# Swapping side chains on a nanobody against a bacterial nucleotidyl transferase domain

The target is a bacterial polymerase nucleotidyl transferase domain-containing protein, possibly just one domain of it.

Target sequence: MKQASSLGKSRPKVSVLDFTFDEIREFLAAGLKNRNVEKAYIAGSVASGGAGAWSDIDLVVIKKTATPFPERPFEFVGLFDLGVPLDILVYTPEEIARMDANPTAFWRDVQKKWVRIV

Starting nanobody: QVQLVESGGGLVQAGGSLRLSCAASGSSVSINIMGWYRQAPGKERELVAAISSSGRTEYADSVKGRFTISRDNAKNTVYLQMNSLKPEDTAVYYCNFLEFRPSGPGGSFKSYWGKGTPVTVSS

The target's site combines a largely hydrophobic helical stretch (F69, P70, P73, F74, V77, F80), a strand running from L86 to Y91, and acidic residues including D56, E71 and D87. Numbering is sequential along each chain, with no antibody scheme. All structures and binding effects here come from computation rather than measurement. Each trial is compared with the incumbent, the best design so far.

## Trial 1: E58K+F109H

What is the expected outcome of E58K+F109H?

Result: Probably much improved binding, making this the incumbent. In CDR2, K58 keeps touching target F74 and hydrogen-bonds to the target's E75 backbone, despite the like charge of target R35 nearby. In CDR3, H109 retains ring packing and adds hydrogen bonds to the target backbone at P70 and I88. Either swap's new bonds could explain the gain.

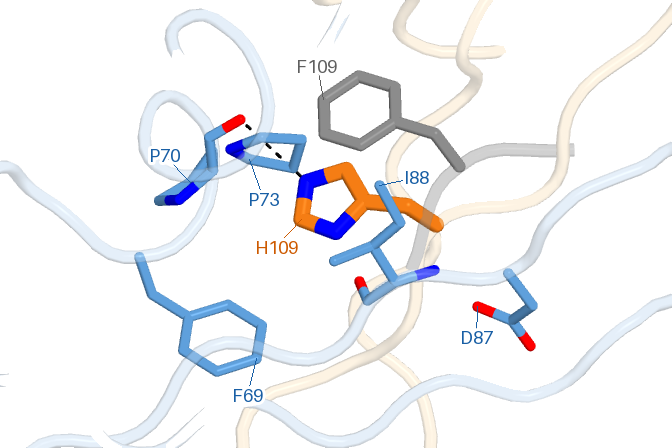
F109H near target F69, P70, P73 and I88, with the old side chain gray, the new one orange and target residues blue. Each close-up shows one of several predicted models, with close polar atoms joined by dashes; the description keeps to bonds found in a majority of the models.

## Trial 2: K58Q+S111R

Does K58Q+S111R tighten or loosen the modelled complex?

Result: It loosens it greatly. Q58 still touches target F74. CDR3's R111 gains a salt bridge to target D87, but neighboring K110 loses its own to target D56, so the added charge may come at a price.

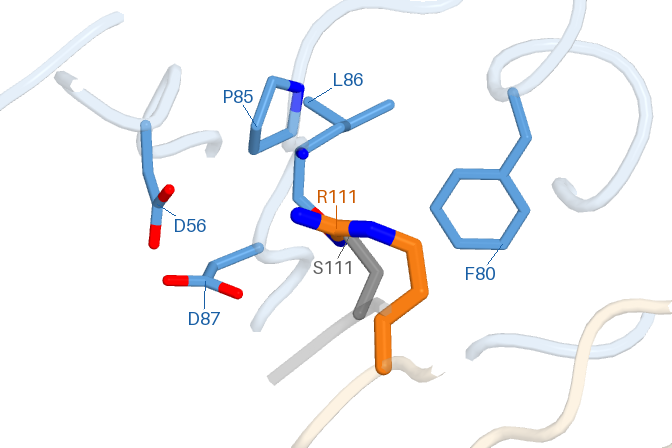
S111R with target D56, F80, P85, L86 and D87.

## Trial 3: I33Q+R56L+F100I+S111Q

Is this variant a poorer predicted binder than the incumbent?

Result: Yes, far poorer. In CDR1, Q33 gives up target P73, and in CDR3, I100 gives up target F69. L56 and Q111 preserve their contacts. Thinner packing over the helical patch may contribute.

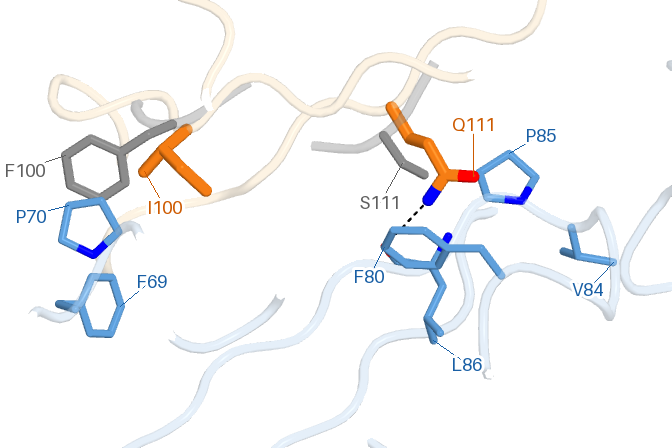
S111Q and F100I near target F69, P70, F80 and L86.

## Trial 4: S52W+K58W+L98I+F100Y

Do these swaps leave predicted affinity intact?

Result: No, it drops sharply, and the model cannot place the nanobody reliably. Binder S52 and K58 both lie against target F74 in the incumbent, where two tryptophans may not fit.

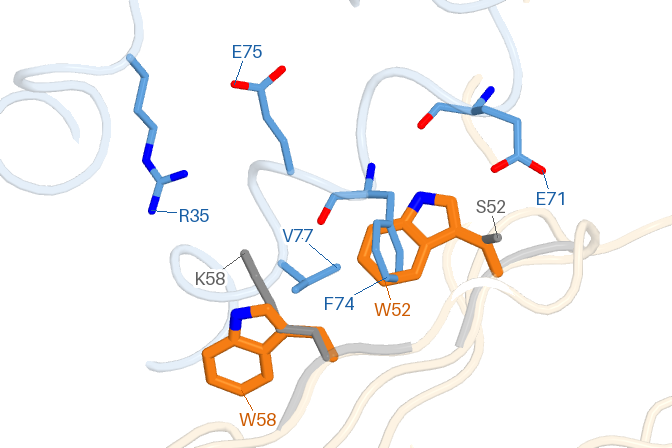
S52W and K58W overlaid on the earlier pose, near target E71, F74 and E75.

## Trial 5: A50E+T57V+G107A+H109A

What's the computed binding outcome here?

Result: A large reduction, with no dependable structure to inspect. H109A removes a ring that rests on target F69, P70 and P73, while A50E introduces charge beside hydrophobic target V77. Both are plausible costs.

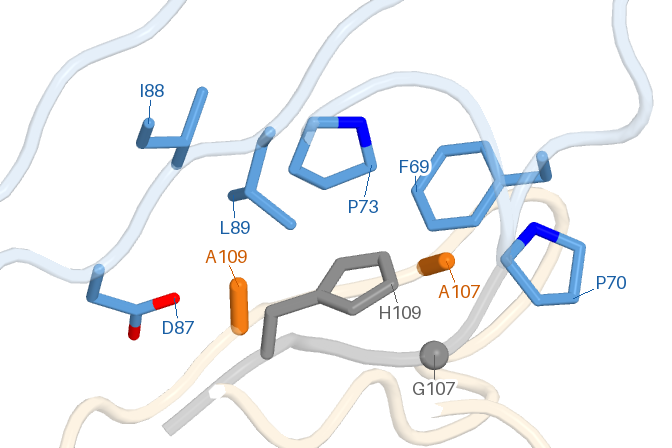
H109A and G107A overlaid on the earlier pose, near target F69, P70, P73 and L89.

## Trial 6: S53P+F100Q

What should we expect from S53P+F100Q?

Result: Probably improved binding, and both swaps carry forward. CDR2's P53 trades a hydrogen bond to target E71 for packing against target P70 and E71. Q100 keeps target P70 but leaves F69. Elsewhere, binder G107 gains a hydrogen bond to target Y91 and binder K110 a salt bridge to target D87, suggesting CDR3 sits better along the strand.

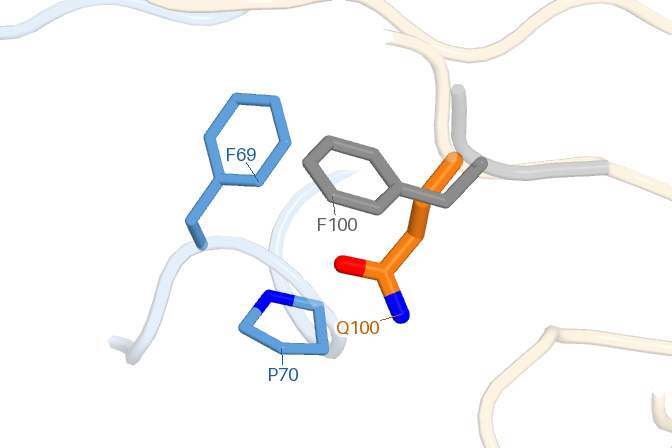
F100Q beside target F69 and P70.

## Trial 7: S54A+K110R

In the model, does S54A+K110R tighten or loosen the complex?

Result: Neither appreciably, so the incumbent stays. A54 loses a side-chain hydrogen bond to target E71 but keeps the backbone one. R110 bridges target D56 and D87 just as lysine does.

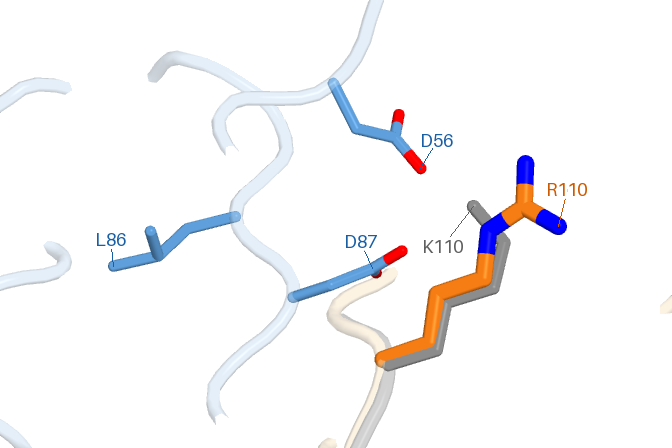
K110R with target D56, L86 and D87.

## Trial 8: P105G+G106L+S108Y+K110R

Is this CDR3 variant a poorer binder than the incumbent?

Result: No, it is predicted to bind better and takes over. L106 lies against target F69, Y91 and E95, where glycine makes little contact. Y108 reaches beyond target L89 to D87 and F106. G105 gives up target M99, and R110 keeps both salt bridges. The larger side chains may help by covering more surface, though no swap is isolated.

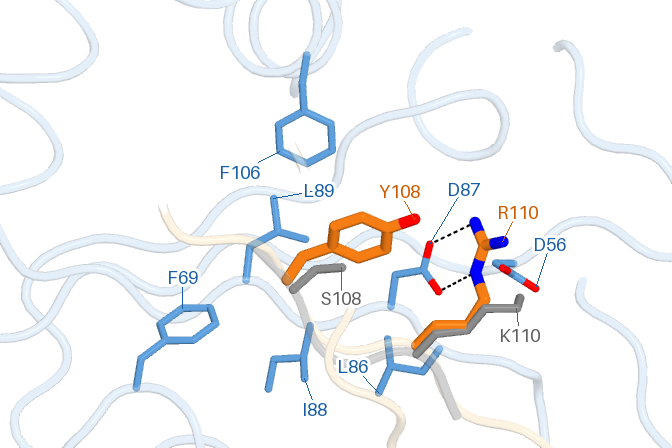
S108Y and K110R near target D56, D87, L89 and F106.

## Trial 9: L98E+Y108D

Does modelled affinity stay intact with L98E+Y108D?

Result: No, it falls steeply, and no convincing complex emerges. In the incumbent, L98 touches target F80, and Y108 touches target D87, L89 and F106. Carboxylates likely suit neither those hydrophobic surfaces nor the acidic neighbor.

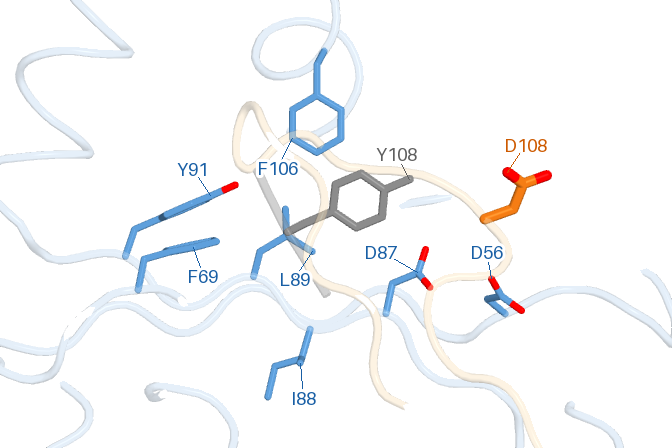
Y108D overlaid on the earlier pose, near target D87, L89 and F106.

## Trial 10: A50L+S54H+T57M+L98M

What do these swaps do to predicted binding?

Result: A large reduction. All four positions keep their contacts, with H54 adding target P68 and M98 adding target P73. Framework R45 and L47 lose contacts with target G83 and D81, but the contacts do not clearly explain so big a drop.

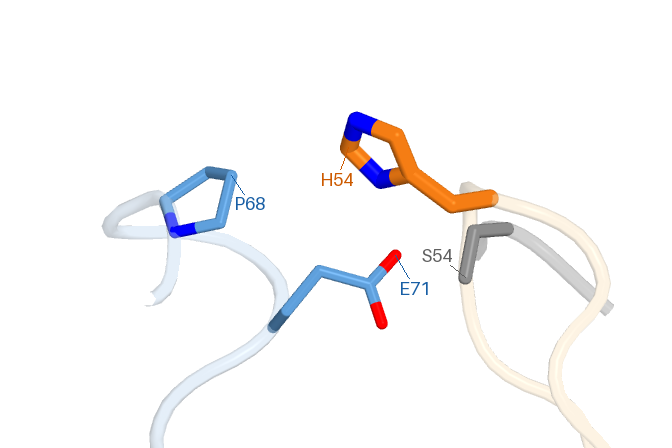
S54H beside target P68 and E71.

## Trial 11: I33F+L98I+G107Y+H109I

What is the expected outcome of this combination?

Result: Probably much diminished binding. F33 and I98 retain their packing. However, Y107 loses the backbone hydrogen bond to target Y91, and I109 loses the one to target I88, along with packing on target F69 and P73. CDR3 may have slipped along the strand.

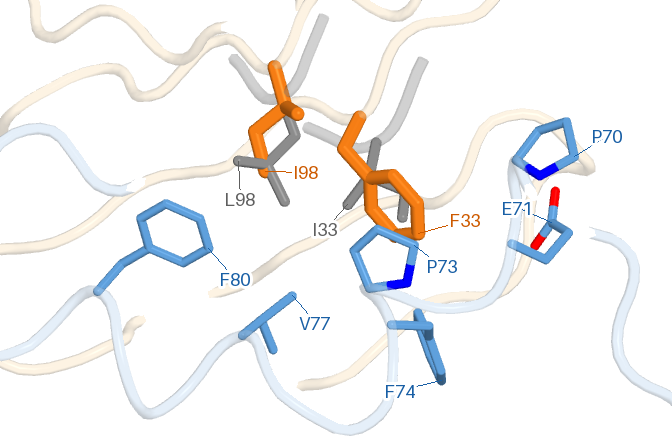
I33F and L98I near target E71, P73, F74 and F80.

## Trial 12: S54A+Q100E

Does S54A+Q100E tighten or loosen the computed complex?

Result: Neither; it is about unchanged, and the incumbent remains. A54 again holds target E71 through its backbone. E100 keeps target F69 but leaves P70, at no evident net cost.

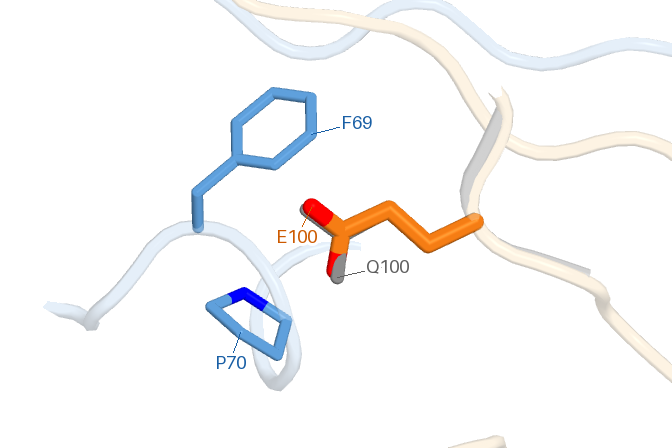
Q100E beside target F69 and P70.

## Trial 13: P53S+K58E+Q100Y+S103G

Is this variant expected to bind more poorly than the incumbent?

Result: Yes, it is a poorer predicted binder. CDR2 loses proline packing, the hydrogen bonds from S52 and S54 to target E71, and K58's bond to the target's F74 backbone. G103 lets go of target F106, while Y100 keeps its contacts. A looser CDR2 is one likely cause.

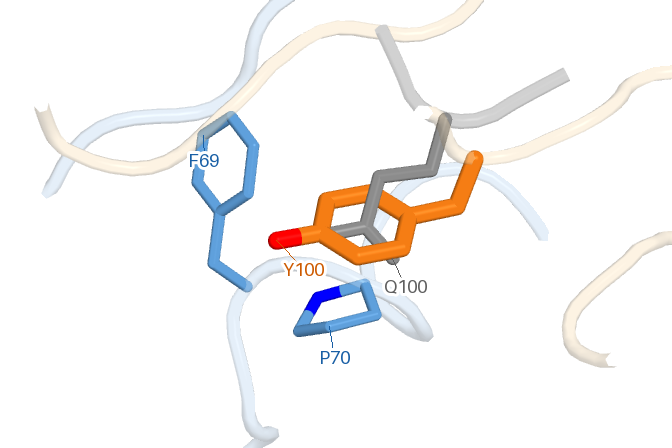
Q100Y with target F69 and P70.

## Trial 14: L98V+R110K

Does L98V+R110K leave predicted affinity intact?

Result: Yes, roughly, and neither swap is kept. V98 still covers target F80 and also reaches P73. K110 bridges only target D56 while still touching D87, suggesting the second bridge is dispensable here.

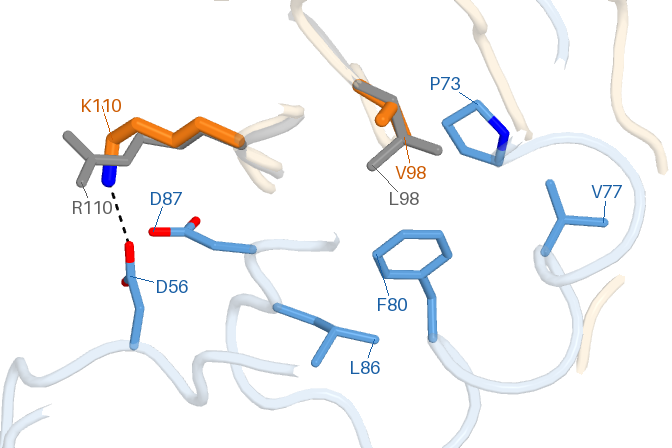
R110K and L98V near target D56, P73, F80 and D87.

## Trial 15: I33N+S52Y+R56F+L106H

What's the modelled binding outcome of this set?

Result: A large reduction, with the nanobody's placement uncertain. The incumbent's I33, S52 and R56 surround target F74, and the latter two bond to target E71. Changing all three may dismantle that cluster, and the effect of L106H cannot be separated.

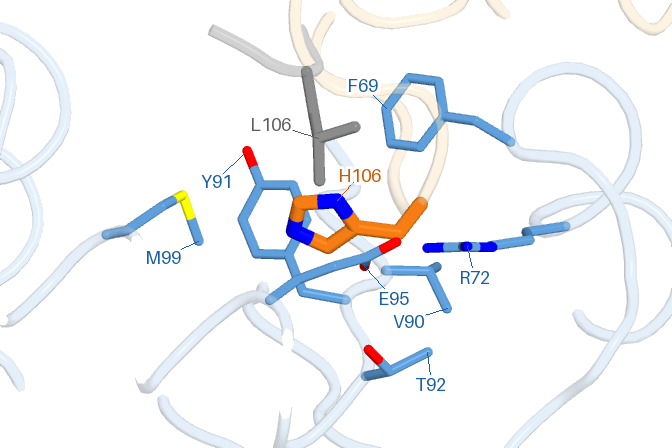
L106H overlaid on the earlier pose, near target F69, Y91 and E95.

## Trial 16: Y108R+S111T

What is expected of Y108R+S111T?

Result: Probably diminished binding. R108 gains a salt bridge to target D87 but loses target F106. T111 keeps its backbone pairing with target L86 but drops the side-chain hydrogen bond. The bridge apparently cannot repay these losses.

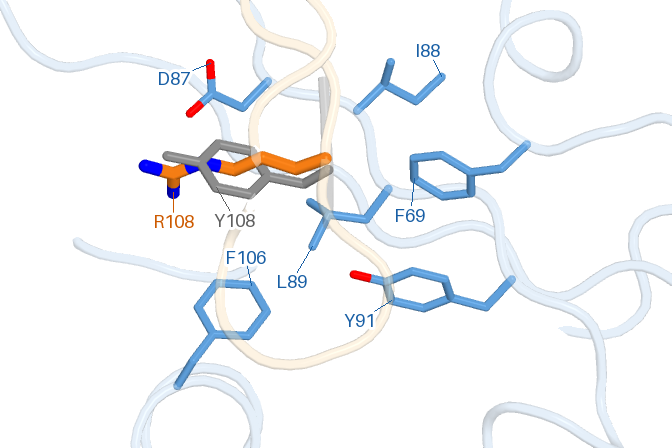
Y108R near target D87, L89 and F106.

## Trial 17: L98I+L106S

In the model, does L98I+L106S tighten or loosen the complex?

Result: Neither to any clear degree, so the incumbent holds. I98 covers target P73 and F80. S106 touches only target Y91, suggesting that leucine's wider reach is not essential.

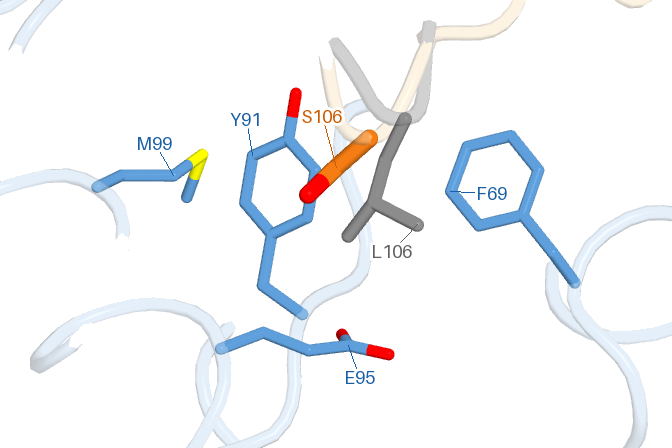
L106S with target F69, Y91, E95 and M99.

## The final design

The overall best comes from trial 8 and carries S53P+E58K+F100Q+P105G+G106L+S108Y+F109H+K110R. It is predicted to bind far better than the start, through a confidently modelled interface.

Final sequence: QVQLVESGGGLVQAGGSLRLSCAASGSSVSINIMGWYRQAPGKERELVAAISPSGRTKYADSVKGRFTISRDNAKNTVYLQMNSLKPEDTAVYYCNFLEQRPSGGLGYHRSYWGKGTPVTVSS

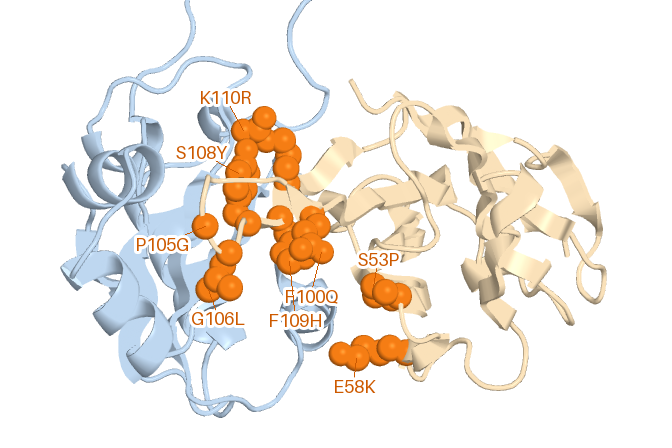
The final complex, with the target pale blue, the binder pale orange and side chains that differ from the start as orange spheres.

## What this target wants

Because swaps come in groups, single-position preferences are inferences. Along the target's strand, the predictions favor backbone hydrogen bonds from binder G107, H109 and S111, an aromatic ring at binder 108, and lysine or arginine at 110 facing target D56 and D87.

Around target F74, they favor binder I33, small residues at 50 and 52, and the long, positive R56 and K58, with P53 resting on target P70 and E71. Target F80 is covered by framework Y37 and W113 and by an aliphatic residue at binder 98, where leucine, valine or isoleucine can serve. Binder positions 54, 100 and 106 tolerate some variation.

The predictions disfavor combinations that put acids at binder 50, 98 or 108, crowd CDR2 with bulky side chains, or replace H109 with alanine or isoleucine. They also argue against adding a salt bridge to target D87 at the expense of existing contacts.